The starting design is an antibody Fv directed at a Bacteroidota protein containing an RND efflux pump membrane fusion protein barrel-sandwich domain. All structures and binding effects described here come from computation, not measurement.

Target sequence: MKELILIVEIIFLETARESFNFPINNSIRLSFWIPNDVISTFSEIQVQNKNIDIGKTEIVKINLVERDFLVNRIKKGVEFRIGIFPKEVALGKVLEVQSN

Starting design: VH: EVQLVQSGAEVKKPGSSVKVSCKASGYTFRSSYMSWVRQAPGQGLEWMGVINFNSGTINYAQKFQGRVTITADESTSTAYMELSSLRSEDTAVYYCARELLHRPGYFDYWGQGTLVTVSS VL: NFMLTQPHSVSESPGKTVTISCTRSSGSIENYFVQWYQQRPGSAPTTVIYEDDKRPSGVPDRFSGSIDSSSNSASLTISGLKTEDEADYYCQSADLARGTRVFGGGTKLTVL

Folding the sequences together gives this model.
Amino acid sequence: MKELILIVEIIFLETARESFNFPINNSIRLSFWIPNDVISTFSEIQVQNKNIDIGKTEIVKINLVERDFLVNRIKKGVEFRIGIFPKEVALGKVLEVQSN
Amino acid sequence: EVQLVQSGAEVKKPGSSVKVSCKASGYTFRSSYMSWVRQAPGQGLEWMGVINFNSGTINYAQKFQGRVTITADESTSTAYMELSSLRSEDTAVYYCARELLHRPGYFDYWGQGTLVTVSS
Amino acid sequence: NFMLTQPHSVSESPGKTVTISCTRSSGSIENYFVQWYQQRPGSAPTTVIYEDDKRPSGVPDRFSGSIDSSSNSASLTISGLKTEDEADYYCQSADLARGTRVFGGGTKLTVL
């Protein structure tokens, strides 16, 4: 099992109110997937010294489990979805991929 | 329209401190970062540190750790950089540079620069 | 940590094409965005390329950026070179996990 550490921009959608009280100030675990994929993986969205409000773009760190279907697909500029698959609660874009 | 206006030129003696201001206007100050970058005469650009106005997090370049202090006053949309224990090699133009919250690490607007001359 | 290495100077004639390289010392360059800044004498830097290959509004399309993973480098290419392109050019990248930003040493472009 391999984990990637991503620096991402993320924006929470109104649908997230069904699952979370805003602002979010603790790390949360949700599904991560690439648009149009039929499978997702585990992720942990790390919220350090932040209050994340719905509808506002934030820069956060994500720990991602790199399952086989994601190998060589997670790169800077890649767009992704966060939620309870397949229901989106946030949209995101990869800014940096940490390697060591 | 985005503007970053810095304080005026300064002449300082070795061992003293300098505090440069950078007043931002034309955008939402809290939704950005501000970096400080210096350039000695005839030399390249050298990054000194950054403040994240959203979280309050500050990071300094290792070279300046312990001598540089970056602060901000959100009520006046002004960032400050203070460099202590000045030496002649600190003679440089000091710039503030904005980073967009959505594109951290990208300096999209720069202040006009502040010349700091350190001489006895 | 890492360094960005640029040639000290390049020169070329008006109307020709010049390429300025920027080599990253550690970590794969494809994992970190690269910016390019132009600085004319006596002026603050201005952006010509951000996020590897994107131009800010007002930057002509003769400026382009690229990444070469095999050499671990970025390149700024200026085609149709004009005398006003004579300036210093800096590449720059961040390590956002560490909160650091790093400039290359700069390249003086002379337009003969």

Residues are numbered sequentially along each chain, not by an antibody scheme. The Fv initially sits mainly on its light chain. CDR-L1 meets target Lys76, in a loop, and the strand carrying target Leu95, Glu96 and Val97. CDR-L2 forms salt bridges with target Lys76 and Lys93, while CDR-L3 rests against target Ile7 and Glu96. Heavy-chain Pro104, in CDR-H3, lies on target Ile59 and Leu95. Each variant is compared with its parent, the best design up to that point.

## Variant 1

Predicted binding by the light-chain Thr100→Ile variant resembles that of the parent. Neither residue at this CDR-L3 position contacts the target consistently, which probably explains why exchanging a polar side chain for a hydrophobic one matters little. The mutation is not kept.

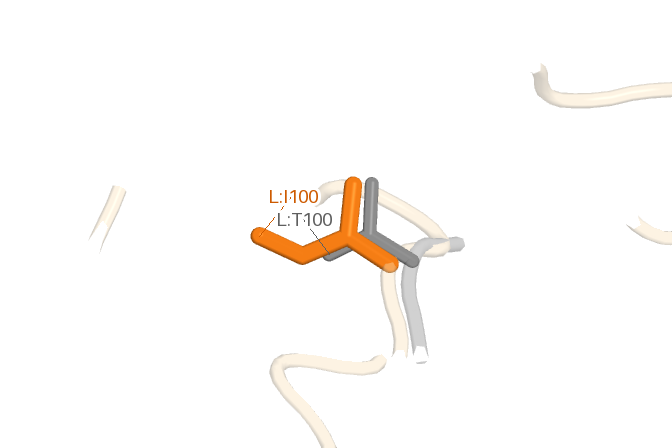
Light-chain Thr100→Ile is shown with the old side chain gray and the new one orange; target residues, blue in close-ups, are too distant to appear. Only one of the repeated predictions is pictured each time, with dashes for its possible hydrogen bonds; the text follows the consensus of the predictions, so the two can differ.

## Variant 2

Light-chain Asn31→Ile is computed to be strongly detrimental. In the parent, this CDR-L1 asparagine lies against target Val97, and their backbones share a hydrogen bond. The variant cannot be placed reliably on the target. A β-branched side chain may disfavor the loop shape needed for that backbone pairing. The parent is retained.

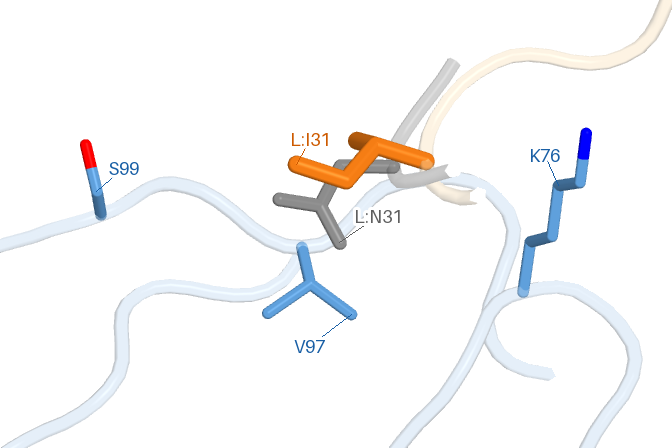
Light-chain Asn31→Ile appears with target Lys76, Val97 and Ser99.

## Variant 3

The modelled affinity conferred by light-chain Asp95→Thr falls far below that of the parent. This CDR-L3 aspartate sits near target Glu96, so removing its charge might seem helpful, yet the variant has no well-defined binding position. The contacts do not explain the loss, although the aspartate may support the shape of its loop. It stays in place.

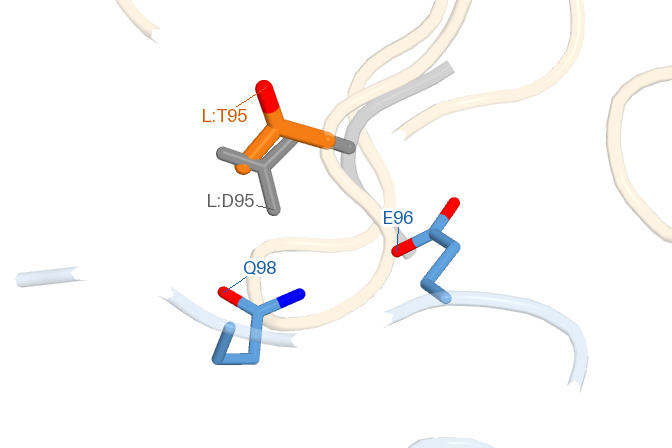
Light-chain Asp95→Thr is overlaid on the parent's pose beside target Glu96 and Gln98.

## Variant 4

Carrying light-chain Glu30→Met + Glu51→Tyr + Leu96→Arg, the Fv is expected to attach far less firmly. In the parent, light-chain Glu30 grazes target Lys76, and light-chain Glu51 forms a salt bridge with target Lys93. Light-chain Leu96 rests on target Ile7 and Glu96, with a backbone hydrogen bond to the latter. The variant's placement is uncertain. Losing the salt bridge or the leucine packing could be responsible, but the effects cannot be separated, and no mutation is kept.

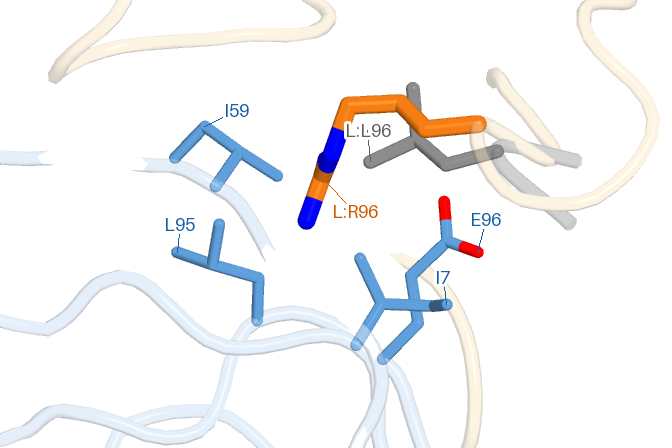
Light-chain Leu96→Arg is overlaid on the parent's pose with target Ile7, Ile59, Leu95 and Glu96.

## Variant 5

With heavy-chain Asn54→His + heavy-chain Pro104→Leu + light-chain Tyr32→Lys, predicted binding trails that of the parent. Beforehand, the CDR-H2 asparagine just reaches target Glu58, and the proline covers target Ile59 and Leu95. The tyrosine leans on target Glu96 while its backbone bonds to target Lys76. The variant yields no dependable arrangement, and no single mutation can be blamed. The parent stands.

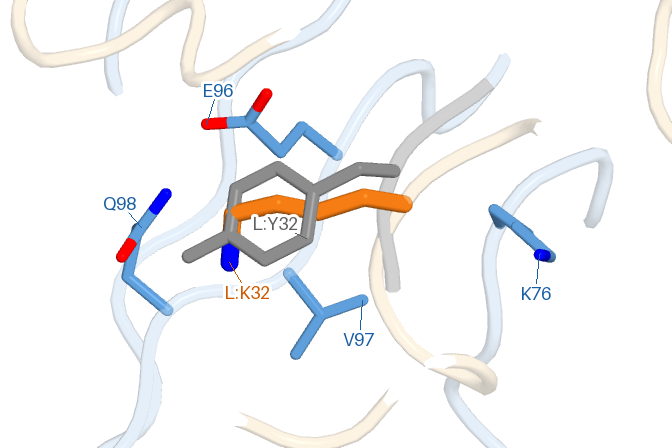
Light-chain Tyr32→Lys is shown with target Lys76, Glu96, Val97 and Gln98.

## Variant 6

For heavy-chain Phe53→Leu + heavy-chain Pro104→Val + light-chain Ala94→Ser, the computed verdict is beneficial. Light-chain Ser94 hydrogen-bonds to target Glu96, which the alanine only brushes. Heavy-chain Val104 keeps the contact with target Ile59 but, in this model, not with Leu95. Heavy-chain position 53 has no persistent contact before or after. Pairing a hydroxyl with a carboxylate is a plausible gain, though its contribution is not isolated. All three mutations are carried forward.

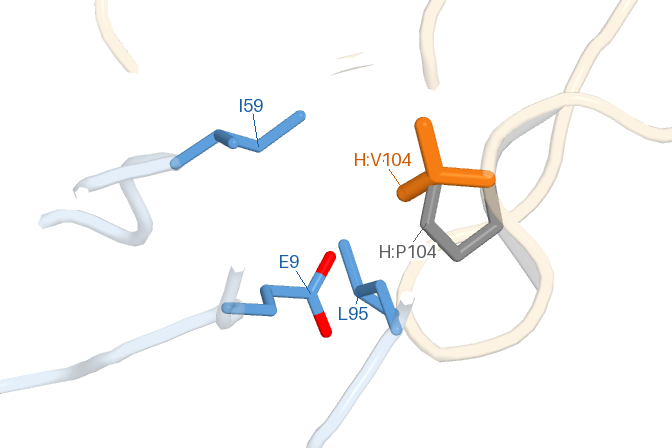
Heavy-chain Pro104→Val appears with target Glu9, Ile59 and Leu95, with the old binder overlaid on the new pose.

## Variant 7

The predicted affinity conferred by heavy-chain Leu101→Ala + light-chain Asn31→Tyr + light-chain Ser94→Asn is lower than the parent's. Heavy-chain Ala101 still touches target Thr57, as the leucine does. Light-chain Tyr31 remains against target Val97 but lacks the asparagine's hydrogen bonds to its backbone, and light-chain Asn94 loses the serine's bond to target Glu96. These polar losses may together account for the decline. The mutations are discarded.

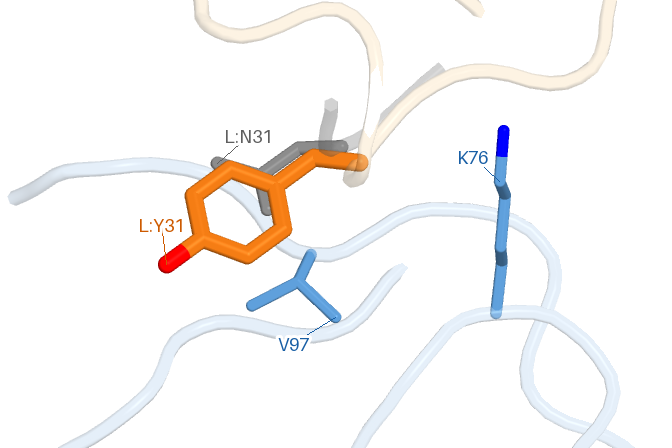
Light-chain Asn31→Tyr is shown beside target Lys76 and Val97.

## Variant 8

Carrying light-chain Ser28→Asn, the Fv is predicted to attach more firmly. Neither residue at this CDR-L1 position engages the target steadily, so the contacts offer no explanation; an indirect effect on the loop is possible. This variant becomes the parent.

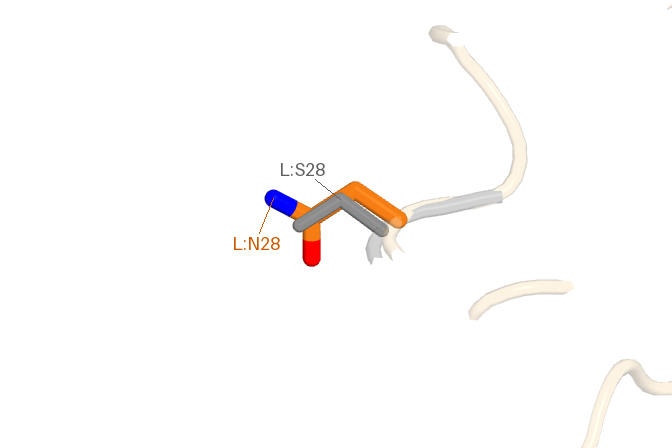
Light-chain Ser28→Asn is shown with no target residue near enough to draw.

## Variant 9

Modelled binding by the light-chain Phe33→Leu variant lags far behind that of the parent. The CDR-L1 phenylalanine spans target Lys76 and Gly77, whereas leucine reaches only the lysine. A flat ring probably covers the backbone exposed at glycine better than a smaller, branched side chain can. Phenylalanine is retained.

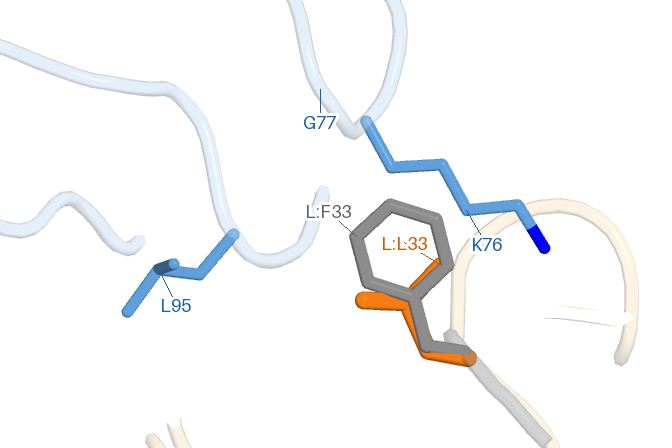
Light-chain Phe33→Leu appears with target Lys76, Gly77 and Leu95.

## Variant 10

Heavy-chain Ser55→Ala is computed to be detrimental. The CDR-H2 serine hydrogen-bonds to target Glu58, while alanine makes no lasting contact. Heavy-chain Asn52 and Asn54 also lose their bonds to the backbone of target Thr57, and heavy-chain Thr57 loses its bond to target Glu58. New light-chain contacts, including ones with target Lys76 and Leu95, apparently do not compensate. The hydroxyl seems to anchor a wider polar network, and serine is kept.

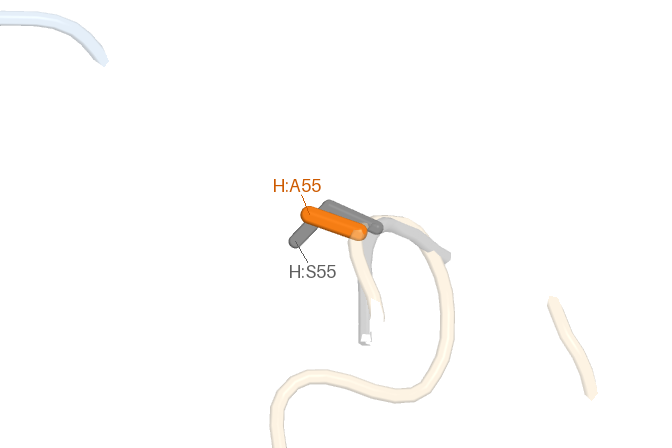
Heavy-chain Ser55→Ala is shown with the old binder overlaid on the new pose and no target residue within drawing range.

## Variant 11

The expected affinity conferred by heavy-chain Asn54→Leu trails that of the parent. Asparagine bonds to the backbone of target Thr57, whereas leucine, lacking a polar group, only skims target Thr57 and Glu58. The bonds from heavy-chain Asn52 and Ser55 also disappear, although the light chain gains contacts with target Lys76 and Ile7. Disruption of the CDR-H2 network is again the likely cause. The parent is unchanged.

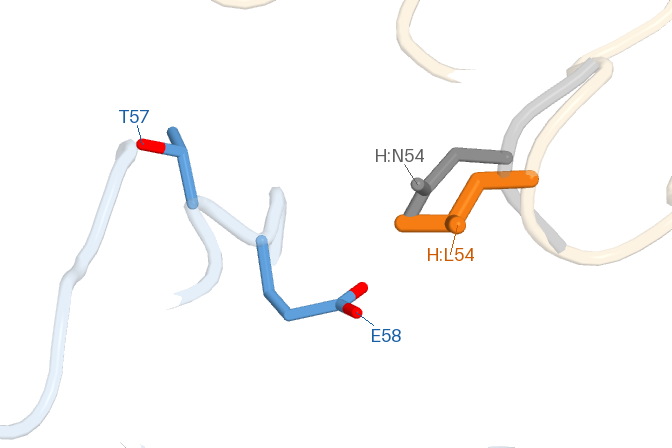
Heavy-chain Asn54→Leu appears with target Thr57 and Glu58, with the old binder overlaid on the new pose.

## Variant 12

Carrying heavy-chain His102→Phe, the Fv is predicted to attach far more firmly. Both residues at this CDR-H3 position make backbone hydrogen bonds to target Glu9 and Lys93. Phenylalanine gives up the histidine's side-chain bond to target Glu9 but settles against target Glu9, Ile11, Thr57 and Lys93. Their nonpolar portions appear to suit a hydrophobic ring better than a polar one. Elsewhere, heavy-chain Tyr33 gains packing against target Glu9, heavy-chain Asn54 meets target Lys56, and the light-chain Ile29 backbone bonds to target Lys76. The mutation is carried forward.

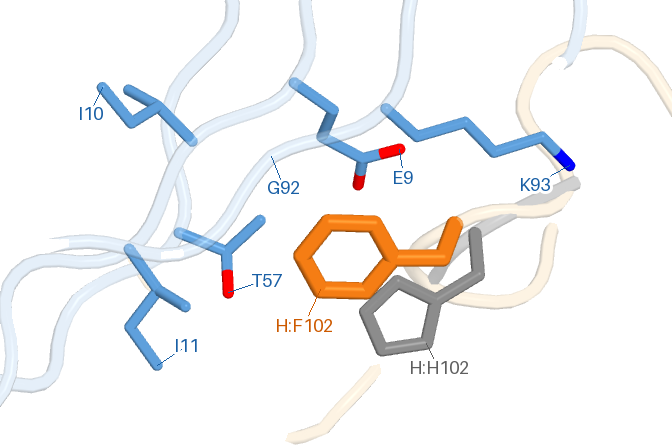
Heavy-chain His102→Phe is shown among target Glu9, Ile10, Ile11, Thr57, Gly92 and Lys93.

## Variant 13

Predicted binding by the heavy-chain Asn54→Tyr variant falls far short of the parent's. Asparagine rests on target Lys56 and bonds to the backbone of target Thr57. Tyrosine lies along target Gly55, Lys56 and Thr57 and bonds to the glycine backbone instead. Like leucine, it lacks the bond to target Thr57, which broader packing apparently cannot replace. Asparagine is retained.

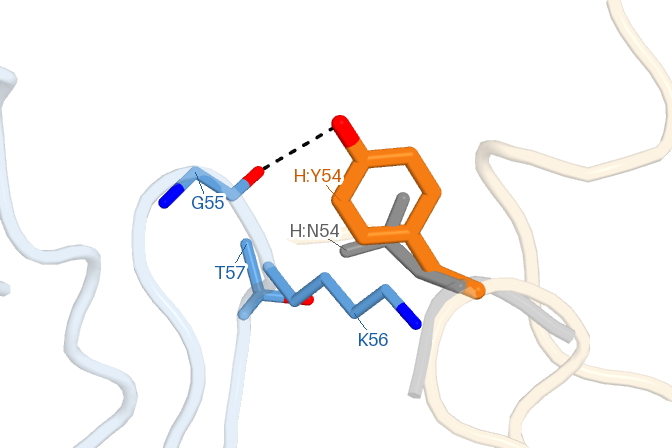
Heavy-chain Asn54→Tyr appears with target Gly55, Lys56 and Thr57.

## Variant 14

Light-chain Glu30→Asp is computed to be essentially inconsequential. Both residues bond to target Lys76 through their own backbone, so shortening the side chain while preserving its charge probably changes little. The mutation is not adopted.

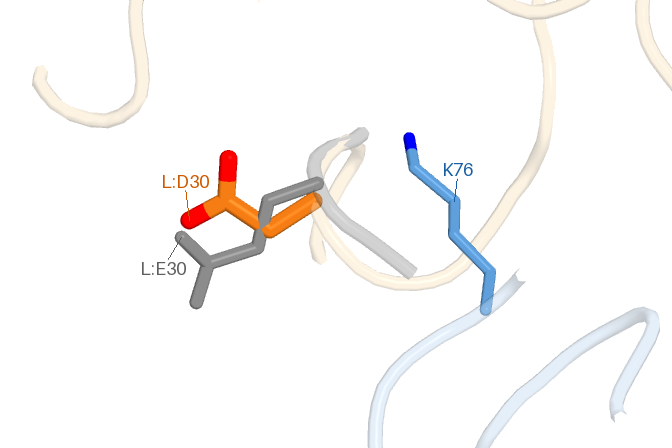
Light-chain Glu30→Asp is shown beside target Lys76.

## Variant 15

The modelled affinity conferred by heavy-chain Asn54→Ser + light-chain Asn31→Asp + light-chain Leu96→Ser is far below the parent's. Heavy-chain Ser54 keeps the bond to target Thr57 but no longer rests on target Lys56. Light-chain Asp31 loses the backbone pairing with target Val97. Light-chain Ser96 still touches target Leu95 but gives up both packing and bonding with target Glu96. Contacts from heavy-chain Val104 and light-chain Ile29 and Ser94 also vanish, while heavy-chain Phe102 newly reaches target Gly92. The decline cannot be assigned to one mutation, and none is kept.

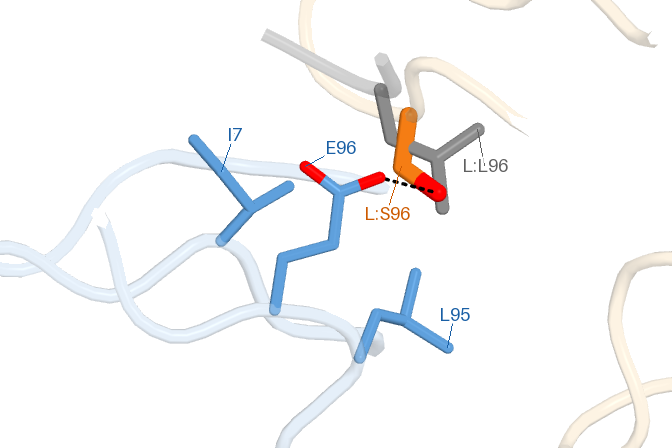
Light-chain Leu96→Ser appears with target Ile7, Leu95 and Glu96.

## Final design and target preferences

Variant 12 is the best overall, with a confidently modelled interface and far better predicted binding than the starting design. It carries heavy-chain Phe53→Leu + His102→Phe + Pro104→Val and light-chain Ser28→Asn + Ala94→Ser.

Final design: VH: EVQLVQSGAEVKKPGSSVKVSCKASGYTFRSSYMSWVRQAPGQGLEWMGVINLNSGTINYAQKFQGRVTITADESTSTAYMELSSLRSEDTAVYYCARELLFRVGYFDYWGQGTLVTVSS VL: NFMLTQPHSVSESPGKTVTISCTRSSGNIENYFVQWYQQRPGSAPTTVIYEDDKRPSGVPDRFSGSIDSSSNSASLTISGLKTEDEADYYCQSSDLARGTRVFGGGTKLTVL

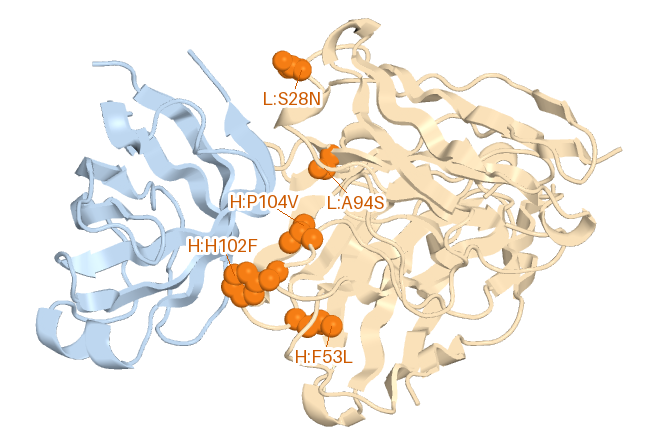
The whole complex shows the target in pale blue, the binder in pale orange and side chains that differ from the start as orange spheres.

The predictions favor a binder that combines aromatic packing with well-placed hydrogen bonds. Phenylalanine is preferred at heavy-chain 102, over target Glu9, Ile11, Thr57 and Lys93, and at light-chain 33, over target Lys76 and Gly77. Compact polar residues suit the other anchors: heavy-chain Asn54 and Ser55 facing target Thr57 and Glu58, and light-chain Asn31 paired with target Val97. Light-chain Asn28 and Asp95 are also favored, for reasons the contacts do not reveal. Support for heavy-chain Val104 and light-chain Tyr32, Glu51, Ser94 and Leu96 is weaker, because these positions change only in combination.

The predictions argue against putting hydrophobic or bulky residues at the polar anchors, removing the ring at light-chain 33, or replacing light-chain Asp95 merely because a like charge lies nearby.